Interviewer: The target is 6,7-dimethyl-8-ribityllumazine synthase from Photobacterium phosphoreum: MKVIEGAIVAPNAKVAIVIARFNSFINESLLSGALDTLKRQGQVSYDNITIIRCPGAYELPLVAQLTAKSDRYDAIIALGSVIRGGTHFEYVASECNKGLAQVALDYNIPVAFGVLTVDYLEQAIERAGTKAGNKGAEAALMLLEMVNILAQVES

The starting nanobody, numbered sequentially along its chain, is: QLQLVESGGGLVQAGGSLRLSCTASGSTFVMGWFRQGPGKEREFVAYILVSTGSTYYADSVKGRFTISRDNAKNTLYLQMNSLKSEDTAVYYCAAATSRWGESEVWGKGTRVTVSS

The two are predicted to dock like this:
């Protein structure tokens, strides 16, 4: 039996973080978690991390697609939050998820999903804090593993 | 129109303590502190949920900083102990005024300088 598993350490990985500005109170906490994970656990150099800001979660798939197409990065983390409270909540959440998954498949690049979809702000705070687990940190951790898995699978 | 006014910044020696305050002019659902050091991105420091008093901290400050709130005065505090040079930053008070997250307000910031 052969088992392929990814380590978490990826010091040479060039990581793009695509982050939405809308709900920045939450999204900045997600970014802090992702950066901490990349640095402490992944040992990723800050020189290898690029932050790309866009208006909202709806714009994340387009920015991620162009980022992947640029061929300058090994991996992408998408950060954002969608809070129920408008008539378009389901459309924004669905299109964001679907678009990001398509980018990963189209460009053979790991795209970590750090986008919160919640009913109200208090739920987002619980998932952006360190005690309840930071979704940005979780996305970064999964991304580090995926970078290393794909290197083995494609070798 | 909600306003946030920070105070309490200043110069302090490493190992020292400082307490920041932020007074809100109206109702809030969650309040927090963020900071931006020289040449760095703005980073999360701490949240407090107004309804429950639950607190959340960045790993870099956990155990050294304490966020608290005086509900009667609508004032947010950040007690900073065991200060390090890397804590040097402009500290921003922030609040969300709606549980649906569309009404975010940021203060102008207060500067904290930690000298070695």
């Amino acid at each position: 039996m052969k088992v392929i598993e990814g380590a978490i350490v990826a010091p040479n990985a060039k990581v793009a973080i695509v982050i939405a500005r809308f709900n920045s109170f939450i999204n900045e906490s997600l970014l802090s978690g992702a950066l901490d994970t990349l640095k402490r656990q992944g040992q990723v150099s800050y020189d290898n991390i690029t932050i790309i800001r866009c208006p909202g979660a709806y714009e994340l798939p387009l920015v991620a697609q162009l980022t992947a197409k640029s061929d300058r990065y090994d991996a992408i983390i998408a950060l954002g939050s969608v809070i129920r409270g408008g008539t378009h909540f389901e459309y924004v959440a669905s299109e964001c998820n679907k678009g990001l998954a398509q980018v990963a498949l189209d460009y053979n690049i790991p795209v970590a999903f750090g986008v919160l979809t919640v009913d109200y702000l208090e739920q987002a705070i619980e998932r952006a804090g360190t005690k309840a687990g930071n979704k940005g940190a979780e996305a970064a951790l999964m991304l580090l593993e995926m970078v290393n898995i794909l290197a083995q699978v494609e070798s | 129109q909600l306003q946030l006014v920070e105070s309490g910044g200043g110069l302090v020696q490493a190992g020292g303590s400082l307490r920041l305050s932020c007074t809100a002019s109206g109702s809030t659902f969650v309040m927090g502190w963020f900071r931006q050091g020289p040449g760095k991105e703005r980073e999360f420091v701490a949240y407090i949920l107004v309804s429950t008093g639950s607190t959340y901290y960045a790993d870099s400050v956990k155990g050294r900083f304490t966020i608290s709130r005086d509900n009667a005065k609508n004032t947010l505090y950040l007690q900073m102990n065991s200060l390090k040079s890397e804590d040097t930053a402009v500290y921003y008070c922030a609040a969300a005024t709606s549980r649906w997250g569309e009404s975010e307000v940021w203060g102008k910031g207060t500067r904290v300088t930690v000298s070695s």

Designer: All structures and binding changes here are computed predictions, not experimental observations.

Interviewer: The first variant combines M31V, R99K, W100K and E104W. Binder Met31 grazes target Phe25, Arg99 forms a salt bridge with target Glu122, Trp100 rests on target Arg84 and Gly85, and Glu104 hydrogen-bonds to target Ser24 and Phe25. Do these replacements weaken binding?

Designer: Yes, severely, the prediction says, and no reliable bound arrangement emerges. Tryptophan may fit poorly where a carboxylate accepts hydrogen bonds, but any of the four could be responsible.

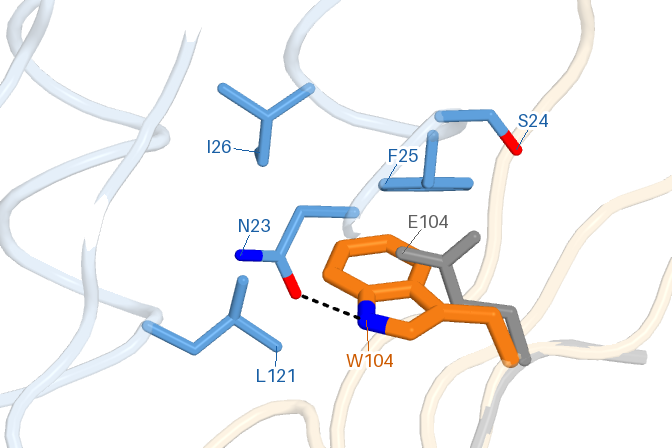
E104W near target Asn23, Ser24 and Phe25, with the old side chain gray, the new one orange and target residues blue. Dashes in these pictures mark polar contacts in a single prediction; a bond that most other predictions lack is treated as absent in the text.

Interviewer: Binder Leu49 touches target Glu122, and Glu102 lies against target Phe22. Is binding lost with L49Y and E102G?

Designer: No, a gain is predicted, and this becomes the parent. Tyr49 reaches target Ile125 as well as Glu122, while the Gly102 backbone hydrogen-bonds to target Asn23. Glycine's flexibility may let the loop settle closer, though either replacement could contribute.

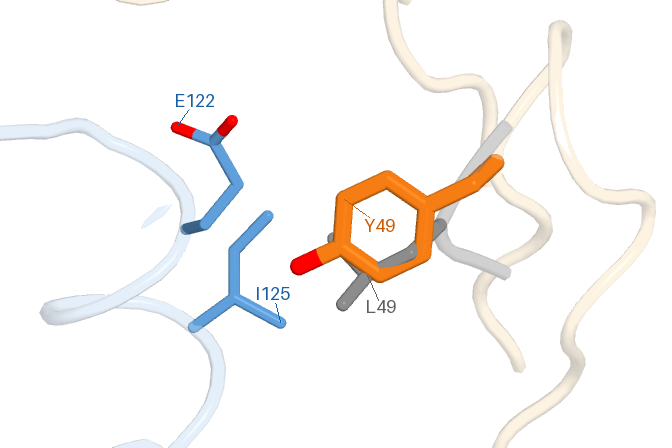
L49Y beside target Glu122 and Ile125.

Interviewer: Binder Glu104 now hydrogen-bonds to target Asn23 and Ser24 and touches Phe25. Would E104D be a gain or a loss?

Designer: A predicted gain, so it is carried forward. Asp104 hydrogen-bonds to the backbone of target Ser24 and Phe25, and binder Gly102 adds a backbone-to-backbone bond with target Asn23. The same charge on a shorter side chain probably allows a snugger fit.

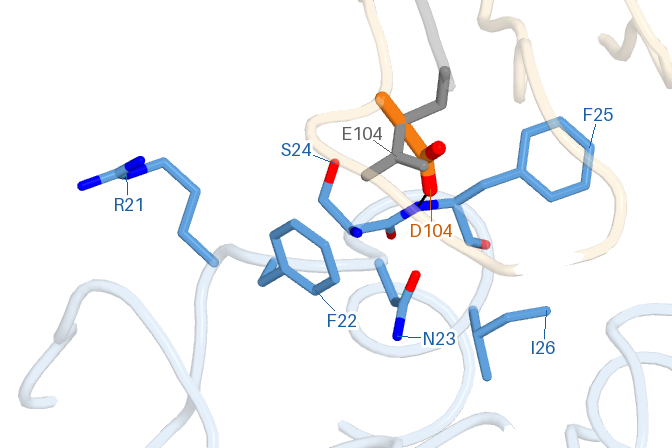
E104D beside target Asn23, Ser24 and Phe25.

Interviewer: Binder Tyr56 leans on target Thr130 and hydrogen-bonds to its backbone. Can the Y56W variant out-bind the parent?

Designer: No, it ties in the prediction, and the parent stays. Trp56 covers target Thr130 and Lys131 but lacks the hydrogen bond, perhaps an even trade.

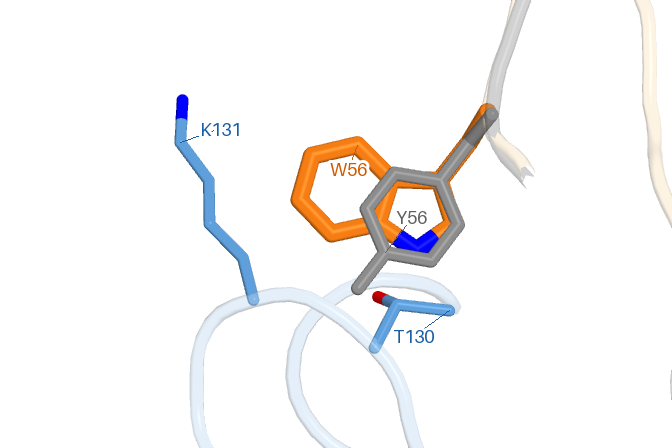
Y56W with target Thr130 and Lys131.

Interviewer: Next come Y47H, Y56W, A96I and W100S. Binder Tyr47 touches target Phe25 and Ile125, while Tyr56, Ala96 and Trp100 meet target Thr130, Phe25 and Tyr120, respectively. Does this set reduce affinity?

Designer: No, predicted affinity rises slightly, and all four are kept. His47 and Trp56 retain those partners, Ser100 meets target Gly85, and Ile96 spans target Phe25, Ile26 and Leu121. Filling that hydrophobic patch may help, but its share is unknown.

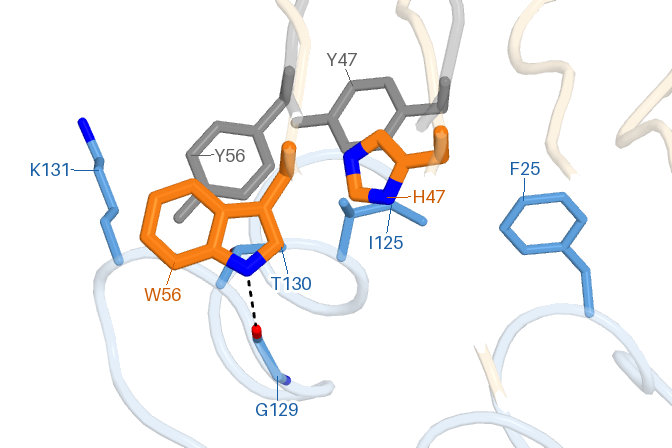
Y47H and Y56W among target Phe25, Ile125 and Thr130.

Interviewer: Binder His47 contacts target Phe25 and Ile125, Tyr49 covers target Glu122 and Ile125, Ser100 meets target Gly85, and Ser103 brushes target Phe22. Do H47Y, Y49M, S100Y and S103D make the association less stable?

Designer: Yes, the modelled association is far less stable, even though Asp103 forms a salt bridge with target Arg21. Met49 loses target Ile125, Tyr47 adds target Thr130, and Tyr100 stays on target Gly85. These contacts don't explain so large a drop.

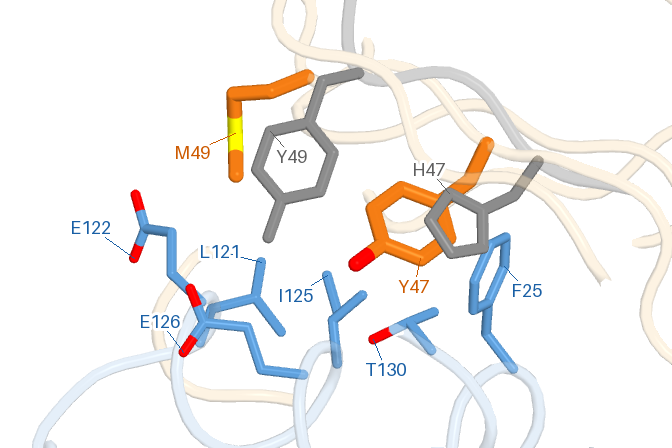
H47Y and Y49M near target Phe25, Glu122, Ile125 and Thr130.

Interviewer: Binder Ser51 and Thr52 make no lasting contact with the target. Do S51G and T52S weaken binding?

Designer: No, predicted binding looks unaffected, and the parent stands. The new residues don't engage the target either, which probably explains the tolerance.

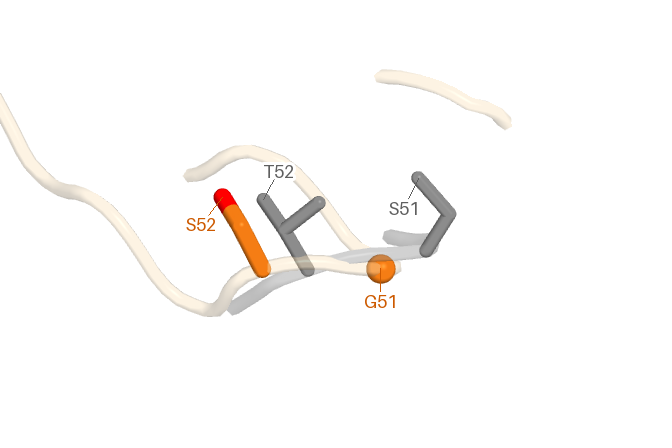
S51G and T52S, with no target residue close enough to draw.

Interviewer: Now T52S comes with S103D. Binder Thr52 is off the interface, and Ser103 only skims target Phe22. Is binding lost?

Designer: No, it's predicted to improve, giving a new parent. Ser52 still has no partner, while Asp103 pairs with target Arg21. That attraction between opposite charges is the likelier cause, although S103D is not tested alone.

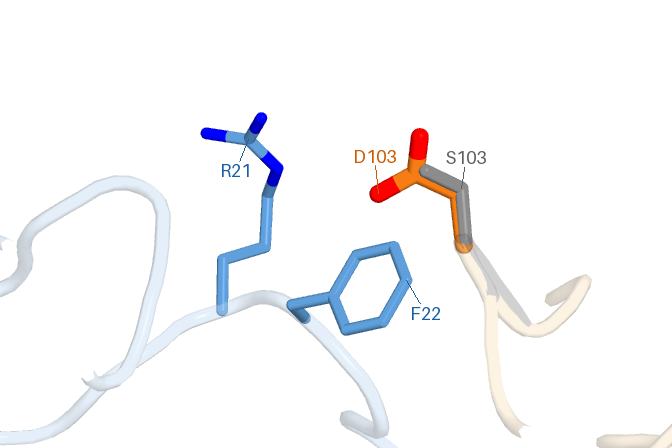
S103D beside target Arg21 and Phe22.

Interviewer: In this parent, His47 touches target Phe25 and Thr130. Binder Trp56 lies on target Thr130 and Lys131 and hydrogen-bonds to the Gly129 backbone. Would H47Y with W56Y be a gain or a loss?

Designer: A predicted loss, although Tyr47 adds target Ile125 and Tyr56 bonds to the backbone of both target Gly129 and Thr130. The contacts offer no clear reason. Since tyrosine and tryptophan tie at 56 in an earlier parent, suspicion falls on H47Y.

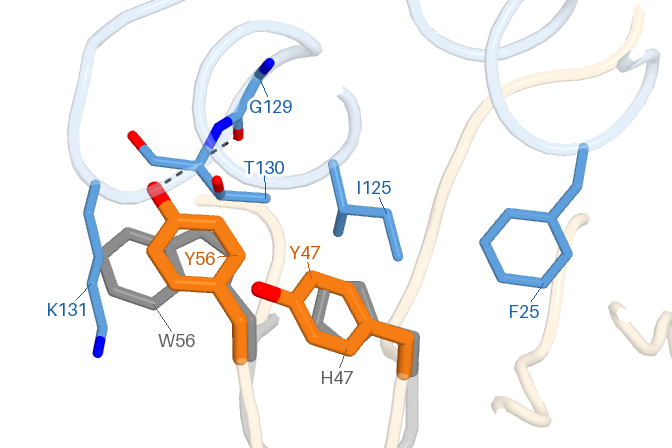
W56Y and H47Y with target Phe25, Ile125, Gly129 and Thr130.

Interviewer: Binder Ala95 hardly reaches target Phe25, and Gly102 bonds through its backbone to target Asn23. Can a variant with A95M and G102N out-bind the parent?

Designer: No, it is predicted to fall far short. Both new residues keep the old contacts, so the cause is unclear. Added bulk at either position may strain the binder.

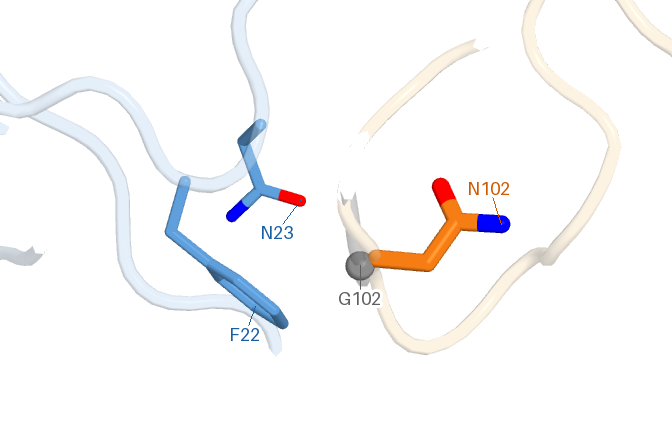
G102N next to target Phe22 and Asn23.

Interviewer: Binder Val30 sits against target Phe25 and Ile125, and Trp56 lies along target Gly129 to Lys131. Do V30A and W56Y reduce affinity?

Designer: No, computed affinity seems steady, and neither is adopted. Ala30 keeps only target Ile125, while Tyr56 shifts to target Ile125, Glu126 and Lys131. Small gains in packing elsewhere may offset what is lost.

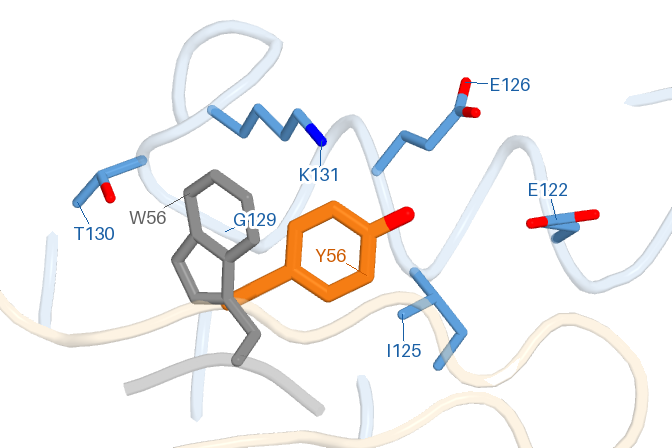
W56Y near target Ile125, Glu126 and Lys131.

Interviewer: Binder Gly102 holds target Asn23 through backbone hydrogen bonds. Does G102Y alone make the association less stable?

Designer: Yes, far less stable in the model. Tyr102 rests against target Phe22, and the bonds to Asn23 disappear. A bulky ring probably prevents the close backbone approach that glycine permits.

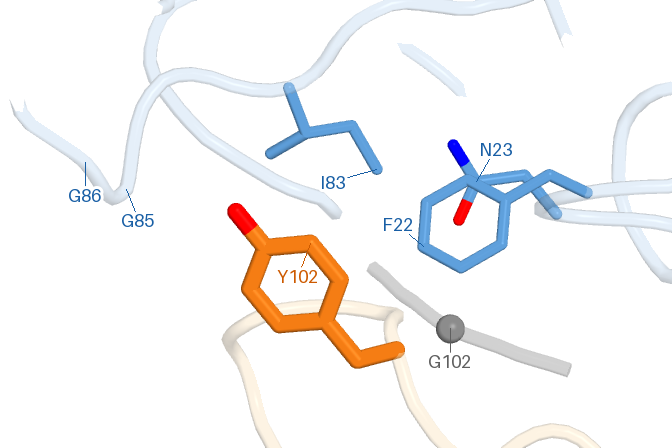
G102Y among target Phe22, Asn23 and Ile83.

Interviewer: Binder Tyr49 covers target Glu122 and Ile125, and Trp56 contacts target Gly129 to Lys131. Do Y49L and W56Y weaken binding?

Designer: No, modelled binding looks unchanged, so the parent remains. Leu49 only grazes those same partners, and Tyr56 just brushes target Glu126 and Thr130. Close packing at these two positions appears dispensable.

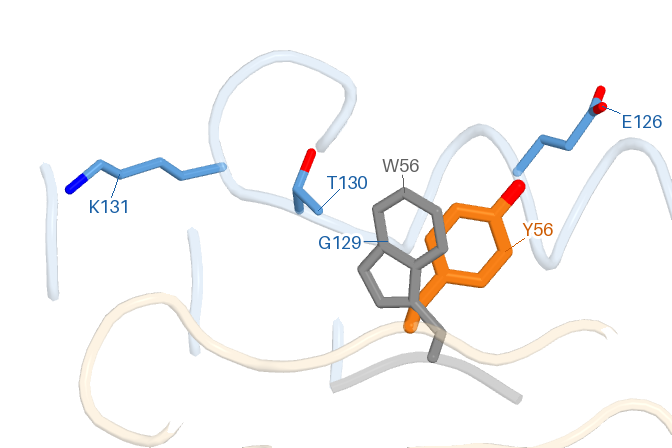
W56Y with target Glu126, Gly129, Thr130 and Lys131.

Interviewer: Binder Trp56 has those same contacts, and Asp104 hydrogen-bonds to the backbone of target Ser24 and Phe25. Is binding lost with W56T and D104W?

Designer: Yes, predicted binding declines sharply, and the binder cannot be placed with confidence. Both variants with Trp104 end this way, suggesting that the site needs a small hydrogen-bond acceptor, though each carries other replacements.

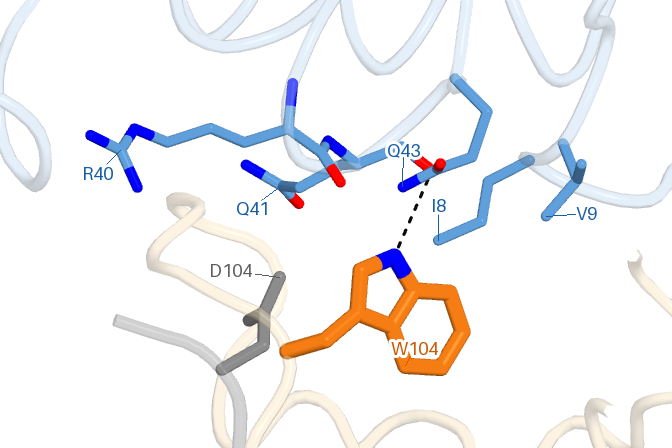
D104W, with the old binder laid onto the new pose, near target Ile8, Val9, Arg40 and Gln41.

Interviewer: Binder Met31 and Gly32 make only glancing contact with target Phe25. Would M31A with G32Y be a gain or a loss?

Designer: A large predicted loss, with no dependable complex to read contacts from. Removing methionine might loosen the nanobody's core, or tyrosine might crowd the surface that receives target Phe25.

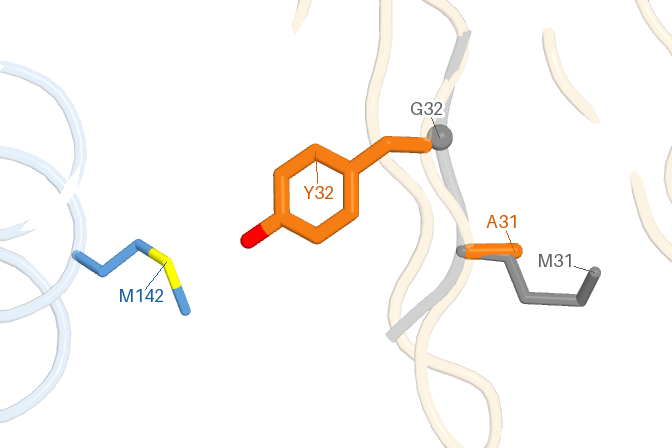
G32Y and M31A, with the old binder laid onto the new pose, near target Met142.

Interviewer: Binder Tyr49 rests on target Glu122 and Ile125. Can the Y49K variant out-bind the parent?

Designer: No, the prediction is a tie, and tyrosine stays. Lys49 skims target Ile125 and Glu126 without forming a salt bridge. It may remain mostly in water, gaining little from the nearby acids.

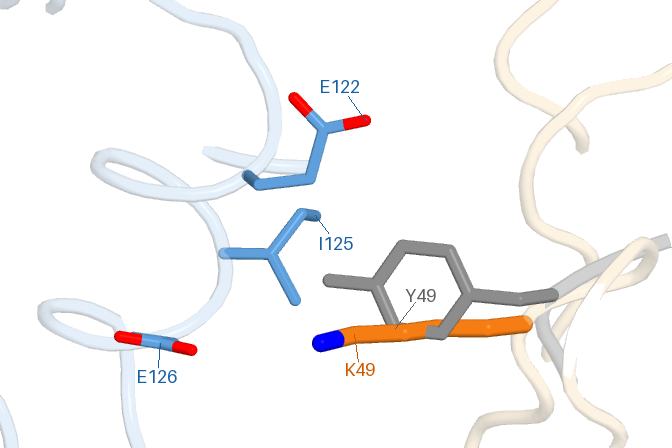
Y49K near target Glu122, Ile125 and Glu126.

Interviewer: Binder Trp56 lies along target Gly129 to Lys131, and Gly101 lightly touches target Phe22, Asn23 and Ile83. Do W56N and G101T reduce affinity?

Designer: Yes, predicted affinity dips slightly. Asn56 scarcely reaches target Gly129 and Thr130. Thr101 meets target Phe22 and bonds to Asn23, but binder Gly102 loses its backbone-to-backbone bond there. Either the missing ring or the shifted loop could account for it.

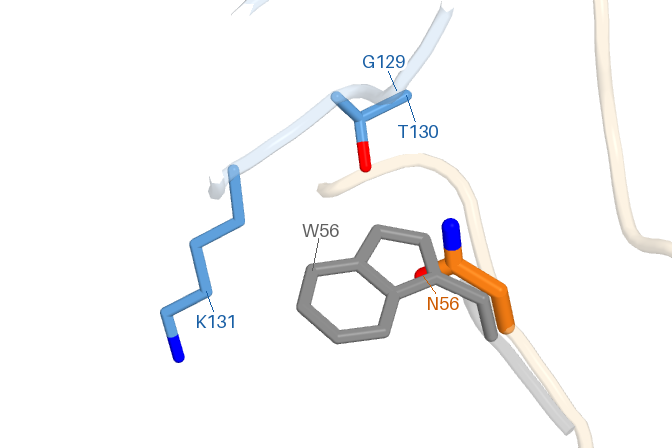
W56N beside target Gly129, Thr130 and Lys131.

Interviewer: Which design comes out best overall?

Designer: The one carrying Y47H, L49Y, T52S, Y56W, A96I, W100S, E102G, S103D and E104D. It is predicted to bind far better than the start, with a confidently modelled interface: QLQLVESGGGLVQAGGSLRLSCTASGSTFVMGWFRQGPGKEREFVAHIYVSSGSTWYADSVKGRFTISRDNAKNTLYLQMNSLKSEDTAVYYCAAITSRSGGDDVWGKGTRVTVSS

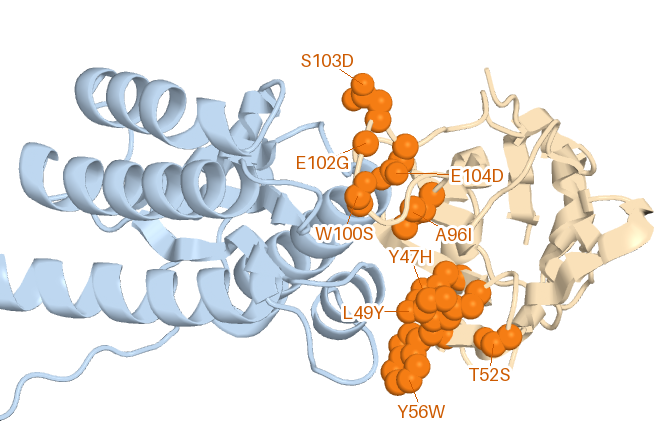
The whole final complex, with the target pale blue, the binder pale orange and side chains that differ from the start as orange spheres.

Interviewer: What does this target want from a binder?

Designer: The predictions favor surrounding target Phe25 with mostly hydrophobic side chains, here binder Val30, Phe34, His47, Ala94 and Ile96. They also favor a loop that hugs target Arg21 to Phe25: glycine at binder 102 for backbone bonding, aspartate at 103 facing the arginine, and aspartate at 104 accepting hydrogen bonds from the target backbone. Of the gains, only E104D is shown in isolation. Binder Glu41 and Arg99 add salt bridges to target Arg53 and Glu122, though their worth is not separately tested.

Binder position 49 tolerates tyrosine, leucine or lysine, and 56 takes tyrosine or tryptophan, while histidine seems preferable to tyrosine at 47. The predictions argue most directly against a bulky ring at 102. From combined replacements, they also caution against tryptophan at 104 and against disturbing Met31, Gly32 or Ala95, however little those binder residues touch the target.